# Reviewing a nanobody interface on an Aliidongia DUF1488 protein

The surface under review is a patch of helix and adjoining loop, part hydrophobic and part charged, on a DUF1488 domain-containing protein from Aliidongia. The binder is a 116-residue nanobody (VHH). Every structure and outcome here comes from prediction, and binding has not been measured.

Target sequence: MPIFTFPDDAEWDDELRAVVFSVEVGEYRGQIRVPRSLFQSLLPVSPTPEACVEAFHLERARFEQAVERRIRERRLSPDGNIDLSIADLKQ

Starting nanobody: QVQLQESGGGLVQAGGSLRLSCAASGNISSINSMGWYRQAPGKEREFVAGILGRLTFYADSVKGRFTISRDNAKNTVYLQMNSLKPEDTAVYYCAASLRGSVDLYWGQGTQVTVSS

The two are predicted to dock like this:
């Protein structure tokens, strides 16, 4: 089983309008983007930067497992990073 | 599945107060967050207030007048609305997100009408 490492580095990125965090597995180092639009469809509260970061922390394992699934299935975004969508959380 | 039931709406004069309740039933142990939205005729549904984890959130238009709170023993979220204005007139909807779910759960709404 490959070992996934998720540094404790999640933060809001104003230019990307997303929560961004990192994943490391083997030699792969990836940036994960959880766009505001995902939180907007997921949460009953306004998806401000603070709300999105809090929502990420409340369900951190869920987001991390979605990333692991994307990597195991070799489904990276064209730039070699990962943009999560609501579909990634349905598994 | 979770069901949400709003109550406490009604007709009130400007400057008055109302307290809305949103009672959750069903698989409620997983409720991660709850919030209130409102929709006036011909307008888009807009965020009013919410609770997410330890944080509370308010739309700018209601800050200082509305207070959201939660009673975990009753699985109920309250919206205390003070200093009501005619522009607060709307159907108020409760919404919840569950841990492990991608679906938001909505109530059917309760009408609040604020007269001059």
């Amino acid at each position: 089983m490959p070992i996934f490492t998720f540094p404790d580095d999640a933060e809001w990125d104003d230019e990307l309008r997303a929560v961004v965090f990192s994943v490391e597995v083997g030699e792969y180092r990836g940036q994960i983007r959880v766009p505001r639009s995902l939180f907007q469809s997921l949460l009953p509260v306004s998806p401000t930067p603070e709300a999105c970061v809090e929502a990420f922390h409340l369900e951190r394992a869920r987001f991390e497992q979605a990333v692991e699934r994307r990597i195991r299935e070799r489904r990276l975004s064209p730039d070699g990073n990962i943009d999560l969508s609501i579909a990634d959380l349905k598994q | 599945q979770v069901q949400l039931q709003e109550s406490g709406g009604g007709l009130v004069q400007a400057g008055g107060s109302l307290r809305l309740s949103c009672a959750a039933s069903g698989n409620i142990s997983s409720i991660n967050s709850m919030g209130w939205y409102r929709q006036a005729p011909g307008k888009e549904r807009e965020f009013v207030a919410g609770i997410l984890g330890r944080l509370t959130f308010y739309a700018d238009s209601v800050k200082g007048r509305f207070t959201i709170s939660r009673d975990n023993a009753k699985n109920t979220v309250y919206l205390q609305m003070n200093s009501l204005k005619p522009e607060d007139t709307a159907v108020y909807y409760c919404a919840a997100s569950l841990r492990g779910s991608v679906d938001l759960y909505w109530g059917q709404g309760t009408q609040v009408t604020v007269s001059s």

Residues are numbered sequentially along each chain, not by an antibody scheme. Initially, binder S33, Y37, F47 and L104 surround target residues 43–46, CDR2 lies along the helix from target E50 to L58, and CDR3 reaches target E59, R62, I86, L89 and K90. All mutations are in the binder, and each variant is built on and compared with the template, the best design so far.

## 1. N32F + L98Q + L104S

N32 in CDR1 grazes target L58 and E59. In CDR3, L98 grazes target E59 and R62, while L104 rests on target L43 and P44.

The variant ranks lower and has no reliable pose. Serine may be too small and polar to replace the hydrophobic contact at 104, though the other mutations could contribute.

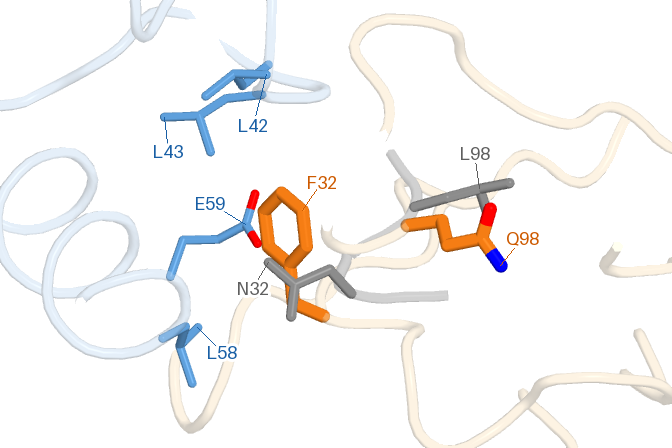
N32F + L98Q near target L58 and E59, with old side chains in gray, new ones in orange and target residues in blue. In every panel, a dashed line is a polar contact in that particular model; the text goes by what most predictions agree on, which may be fewer bonds.

## 2. G53L + R54S + A96F

These positions make only marginal contact: G53 with target E54 and L58, R54 with target E54, and A96 with target P44.

Together the mutations are expected to hurt badly. The complex is too uncertain to interpret, but leucine and phenylalanine may not fit where glycine and alanine sit.

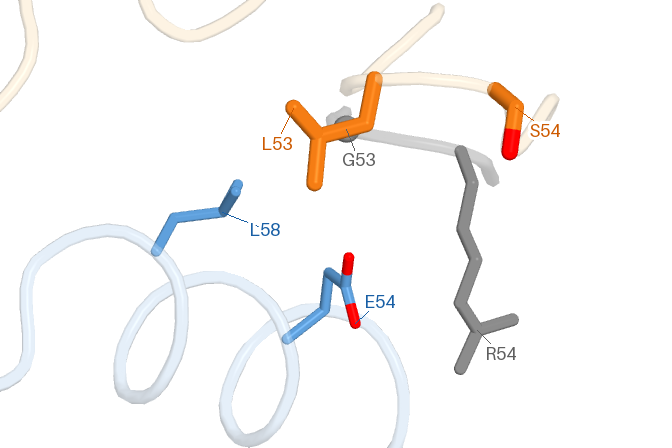
G53L + R54S laid onto the earlier pose, beside target E54 and L58.

## 3. M34V + L55R + L104I

M34 brushes target P44 and V45, L55 in CDR2 lies against target E50 and E54, and L104 covers target L43 and P44.

This combination ranks much higher and becomes the template. I104 extends its contact to target L42, R55 sits against target E54, and V34 remains peripheral. Elsewhere, binder R99 gains a hydrogen bond to the backbone of target L58 and the G100 backbone gains one to target R62, while binder L52 leaves target V45. A positive charge beside glutamates and a better hydrophobic fit at 104 are both plausible causes, and neither is isolated.

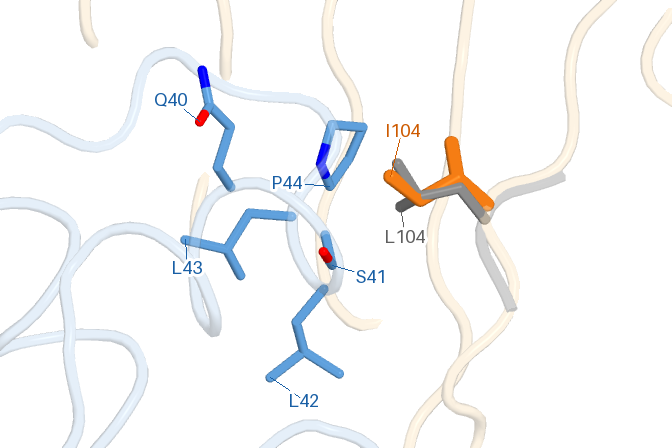
L104I beside target L42, L43 and P44.

## 4. A95I + R99L

A95 lies at the edge of target P44, and R99 hydrogen-bonds to the backbone of target L58.

The pair ranks far below the template. I95 presses on target P44 and L99 contacts target E59, without the hydrogen bond. Binder Y37 loses its bond to the P44 backbone, and binder I104 leaves target L43 and P44. The bulkier residue at 95 may displace these neighbours.

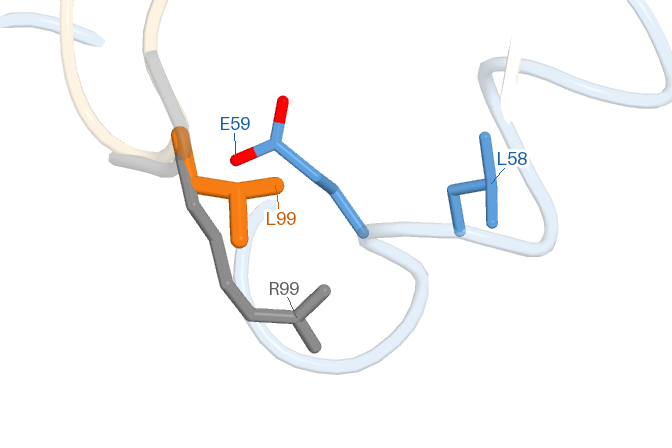
R99L near target L58 and E59.

## 5. L52M + R55K + A95W

L52 nestles among target L43, A51, E54, A55 and L58. R55 contacts target E54, and A95 skims target P44.

A large drop in rank follows, with no dependable binding mode. Tryptophan could crowd the surroundings of target P44, although the two milder CDR2 mutations cannot be cleared.

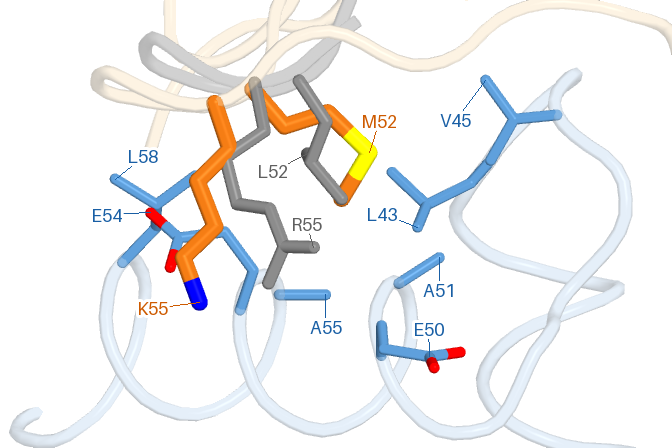
L52M + R55K against target L43, E50, A51, E54, A55 and L58.

## 6. G100Q + S101G

Both CDR3 residues hydrogen-bond through their backbones, G100 to target E59 and R62, and S101 to target R62.

The change is expected to help, and both mutations enter the template. Q100 and G101 keep those bonds, while binder R99 loses its bond to target L58. The contacts do not explain the gain; moving the glycine may let the loop bend more comfortably.

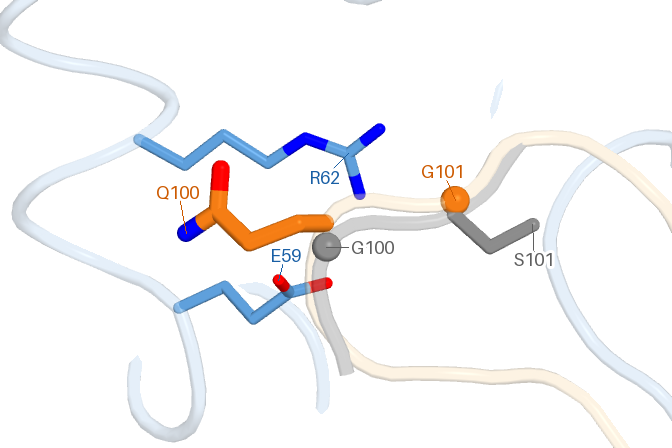
G100Q + S101G beside target E59 and R62.

## 7. V34I + R55Y

V34 has only glancing contact with target P44 and V45. In the current template, R55 forms salt bridges with target E50 and E54.

The variant ranks much lower, and the nanobody adopts a different pose. Y55 hydrogen-bonds to target D13 and lies against E15 and L16, while I34 grazes target P78 and D79. Losing the charge pairing may weaken the preference for the original site, though leucine at 55 also allowed that pose.

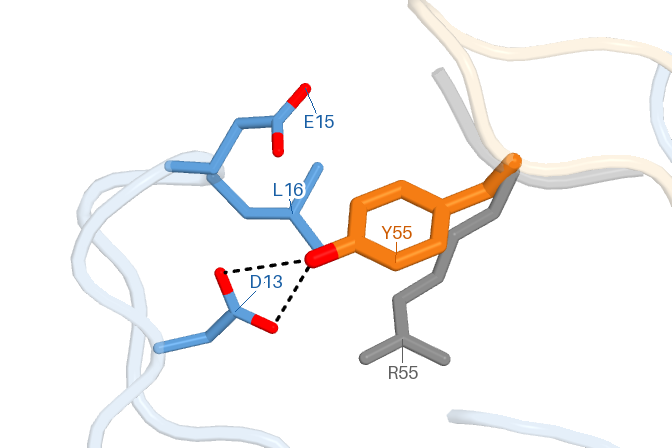
R55Y near target D13, E15 and L16, with the old binder laid onto the new pose.

## 8. N32T + S97Q + V102W

N32 brushes target L58 and E59, S97 sits against target P44, and V102 meets target I86, L89 and K90.

These mutations are expected to hurt considerably. W102 spreads over target L42, E59, R62, F63, L89 and K90 and hydrogen-bonds to the L89 backbone. Q97 adds a bond to the backbone of target L42, while T32 makes no consistent contact. Binder Q100, however, loses its backbone bonds to target E59 and R62, suggesting that the added bulk pushes CDR3 out of position.

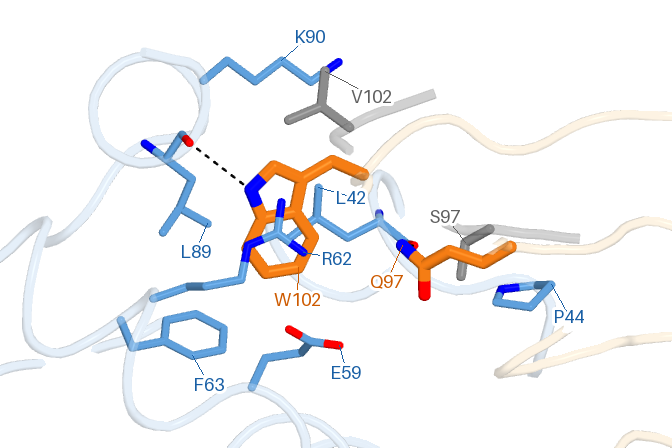
V102W + S97Q among target L42, P44, E59, R62, F63 and L89.

## 9. R99I + V102Y

R99 leans on target E59, and V102 occupies the patch formed by target I86, L89 and K90.

The template ranks higher than this variant. Y102 hydrogen-bonds to the backbone of target L89 and keeps L89 and K90 but misses I86, while I99 only skims target E59. The new bond apparently cannot offset a poorer fit at 102, the loss of positive charge near E59, or both.

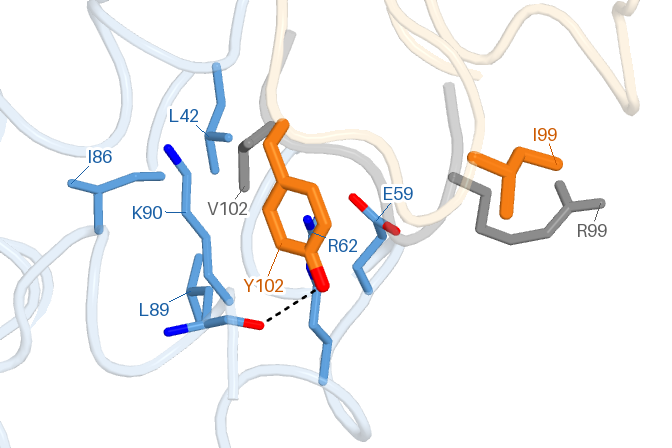
V102Y + R99I near target E59, I86, L89 and K90.

## 10. I28T + N32L + D103N

Neither I28 in CDR1 nor D103 in CDR3 touches the target consistently. N32 just reaches target L58 and E59.

The variant ranks higher, so all three mutations are carried forward. L32 now sits firmly against target L58 and E59, while T28 and N103 still make no lasting contact. Covering L58 with a hydrophobic side chain is the most visible explanation, but removing a negative charge at 103 could also matter near these glutamates.

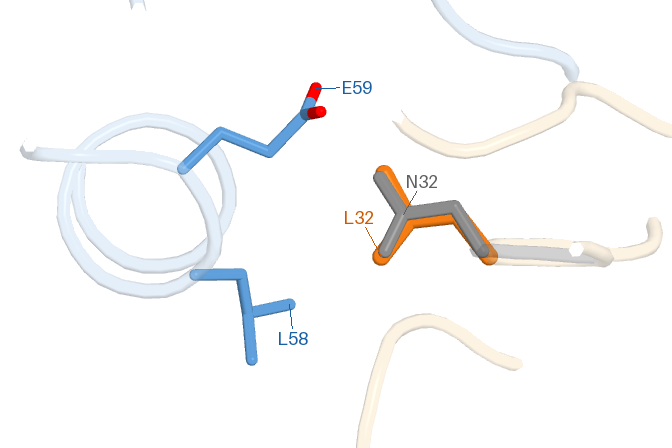
N32L against target L58 and E59.

## 11. L52F + S97A + I104V

L52 fits among target L43, A51, E54, A55 and L58. S97 touches target P44, and I104 spans target L42, L43 and P44.

The ranking falls steeply, and the nanobody cannot be placed with confidence. Enlarging position 52 while trimming both residues near target P44 may spoil the fit in two places.

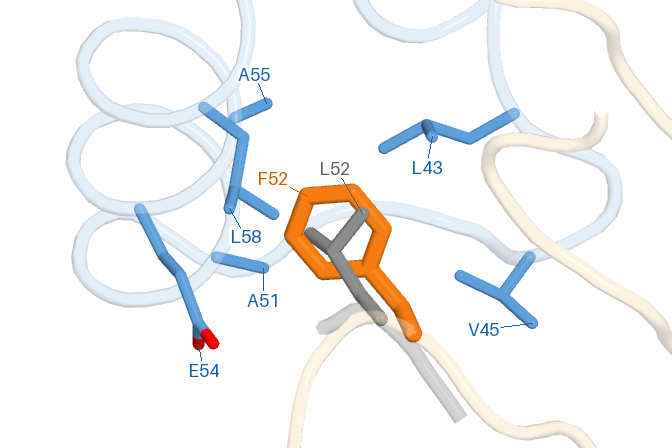
L52F among target L43, A51, E54, A55 and L58.

## 12. V34L + G50T + I104T

V34 borders target P44 and V45, G50 in CDR2 borders target V45, and I104 covers target L42 through P44.

This set is expected to hurt substantially. T104 retains only target P44, T50 meets target V45, and L34 has no persistent contact. Binder L32, Y37 and A95 gain contacts along target residues 43–45, but binder S33, R55 and V102 lose target P44, E50 and L89, respectively. The interface seems to shift, perhaps because threonine covers the leucines poorly or adds bulk at 50.

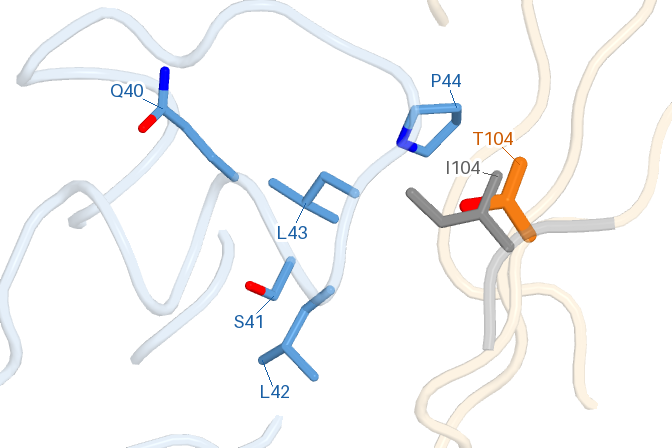
I104T beside target L42, L43 and P44.

## 13. L52F + F57Y + G101L

L52 lies between target L43 and the A51–L58 helix, F57 rests on target E50 and A51, and the G101 backbone bonds to target R62.

The result ranks far lower. F52 keeps the leucine's partners, but Y57 moves to target V45, and L101 trades the hydrogen bond for contact with target L42 and E59. Binder I104 gains target S41, while binder L32, R55 and V102 lose target E59, E54 and I86, respectively. Larger side chains probably disturb the seating against the helix.

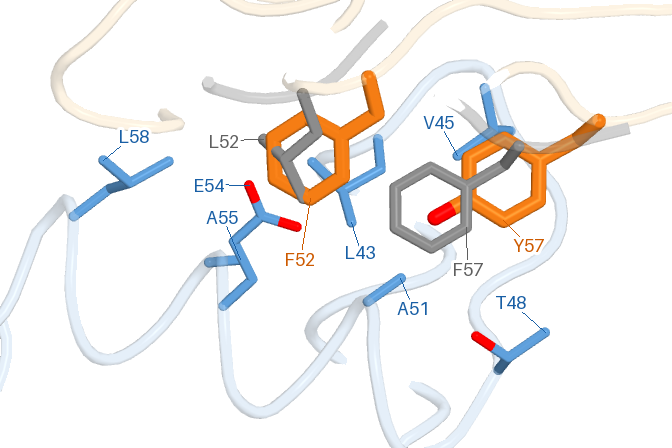
L52F + F57Y near target L43, V45, A51, E54 and L58.

## 14. S33D + A95E + I104L

All three positions adjoin target P44: S33 directly, A95 loosely, and I104 while also covering target L42 and L43.

The mutations are expected to hurt heavily, and no trustworthy pose emerges. Leucine at 104 supported the starting pose, so suspicion falls more on placing two acidic side chains beside a hydrophobic loop.

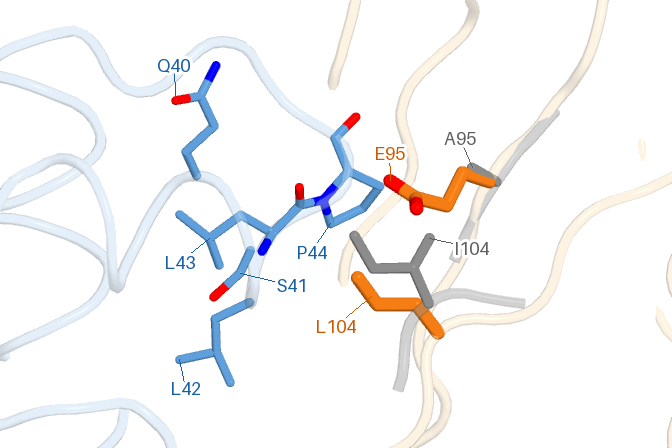
I104L + A95E laid onto the earlier pose, near target L42, L43 and P44.

## 15. S97I + I104S

S97 and I104 share target P44, and I104 also reaches target L42 and L43.

Exchanging them ranks much lower and leaves the binding mode unresolved. As in variant 1, serine at 104 probably leaves the hydrophobic patch uncovered, and isoleucine at 97 does not appear to compensate.

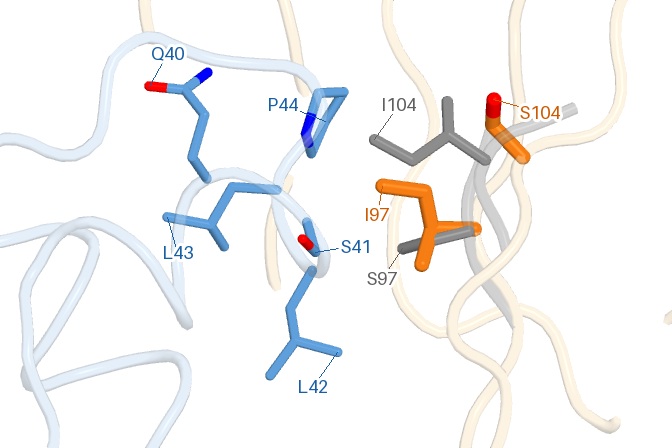
S97I + I104S around target L42, L43 and P44.

## 16. V34L + L52Y + A95S

V34 and A95 sit at the margin of target P44, with V34 also near target V45. L52 contacts target L43 and the A51–L58 helix.

The variant falls well down the ranking. Y52 adds target V45, S95 touches target P44, L34 only grazes target V45, and binder S97 gains target L43. Meanwhile binder R55 loses target E50, and binder V102 loses target I86 and L89. As in variant 13, an aromatic at 52 may pry the outer contacts away.

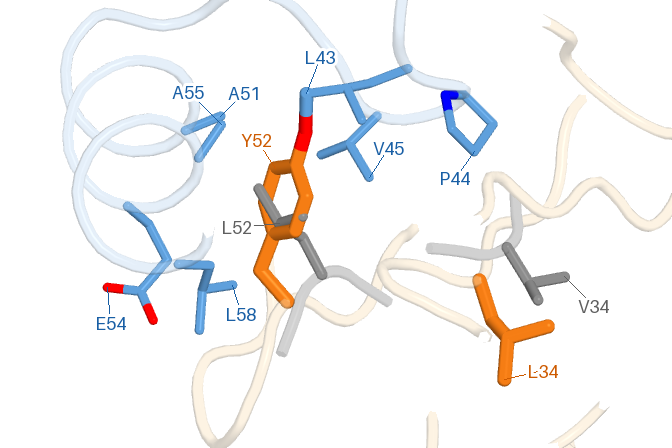
L52Y + V34L near target L43, P44, V45, A51 and L58.

## 17. S33N + G35S + F57L

In CDR1, S33 contacts target P44 and G35 lies just beside it. F57 covers target E50 and A51.

A large penalty is expected, with no credible placement of the nanobody. Crowding near target P44 or losing the ring against the helix could be responsible.

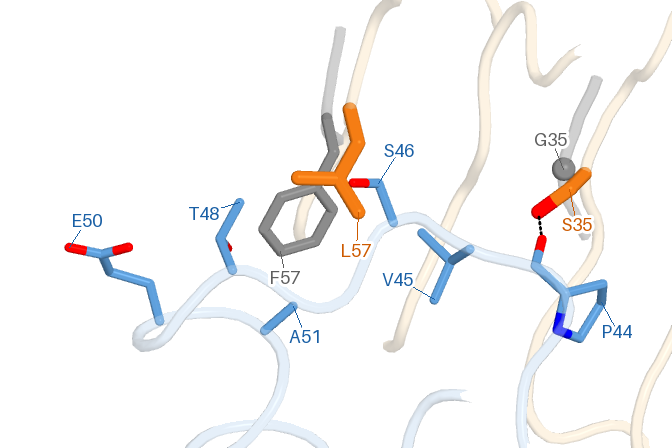
F57L + G35S near target P44, V45, E50 and A51.

## 18. G35S + Q100M + G101E

G35 skirts target P44. The Q100 backbone bonds to target E59 and R62, and the G101 backbone to R62.

This variant ranks lower. S35 gains a hydrogen bond to the backbone of target P44, binder L52 picks up target V45, and E101 keeps its backbone bond. M100 still bonds to target E59 but only rests against R62. That lost bond, or an extra negative charge near E59, may outweigh the gains.

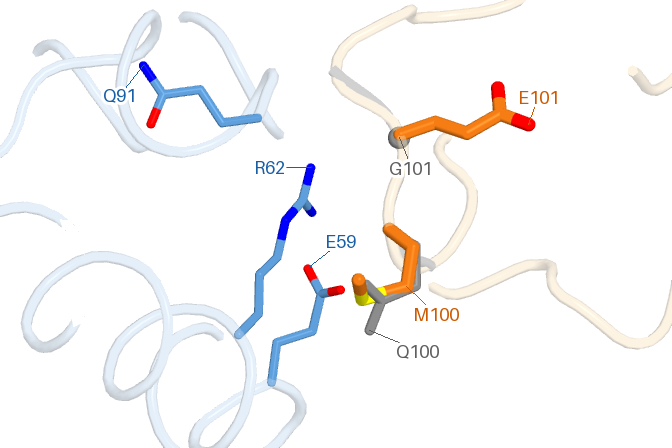
Q100M + G101E beside target E59 and R62.

## 19. L32N + L52S + F57Y

All three residues face the same stretch of target: L32 at L58 and E59, L52 at L43 and A51 through L58, and F57 at E50 and A51.

The combination is expected to hurt, and the pose changes. Y57 lies against target R60, A61 and E64 and hydrogen-bonds to E64. S52 merely brushes target A61, and N32 target E59 and R62. Replacing two leucines with polar residues likely removes the hydrophobic contacts that position the nanobody.

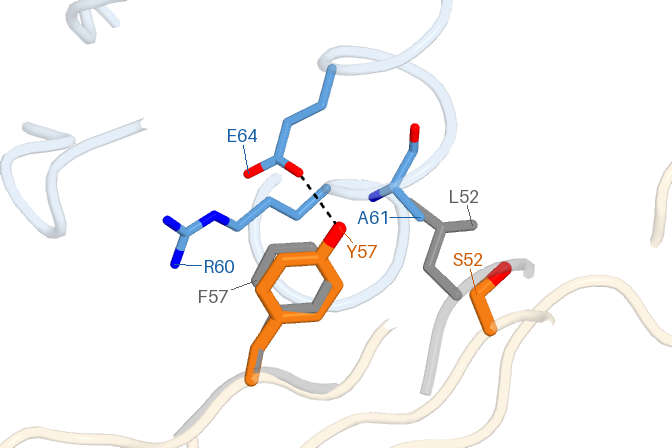
F57Y + L52S near target R60, A61 and E64, with the old binder laid onto the new pose.

## What the target wants from a binder

The best design is variant 10, which combines I28T + N32L + M34V + L55R + G100Q + S101G + D103N + L104I. It ranks far above the starting nanobody, and its interface is predicted with confidence.

Final nanobody: QVQLQESGGGLVQAGGSLRLSCAASGNTSSILSVGWYRQAPGKEREFVAGILGRRTFYADSVKGRFTISRDNAKNTVYLQMNSLKPEDTAVYYCAASLRQGVNIYWGQGTQVTVSS

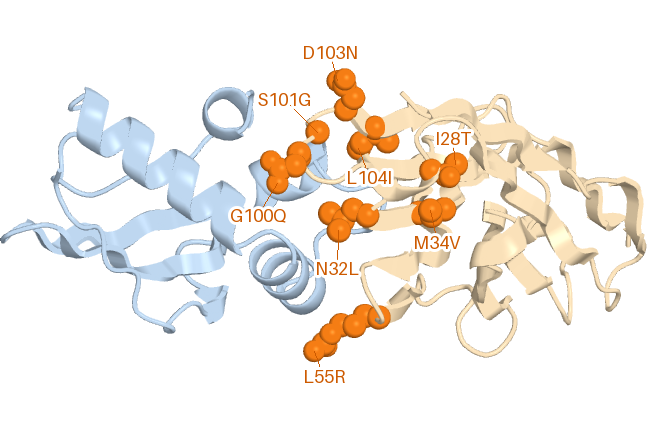
The final complex, with the target in pale blue, the binder in pale orange and side chains that differ from the start as orange spheres.

The predictions favor medium-sized aliphatic side chains on the target's hydrophobic patches: binder I104 over target L42–P44, L52 between target L43 and the helix, L32 on target L58, and V102 on target I86 and L89. Around target P44 they favor small residues at binder positions 33, 35, 95 and 97, with framework Y37 bonding to the proline's backbone and F47 covering target V45 and S46.

Along the helix, the preferred binder has F57 against target A51, a positive R55 paired with target E50 and E54, and a Q100–G101 backbone that hydrogen-bonds to target E59 and R62.

Because mutations always come in groups, individual preferences remain inferences. The patterns to avoid are aromatics at binder positions 52 and 102, small or polar residues at 104, and bulk or negative charge beside target P44. An added contact is not expected to help when it dislodges those already holding the pose.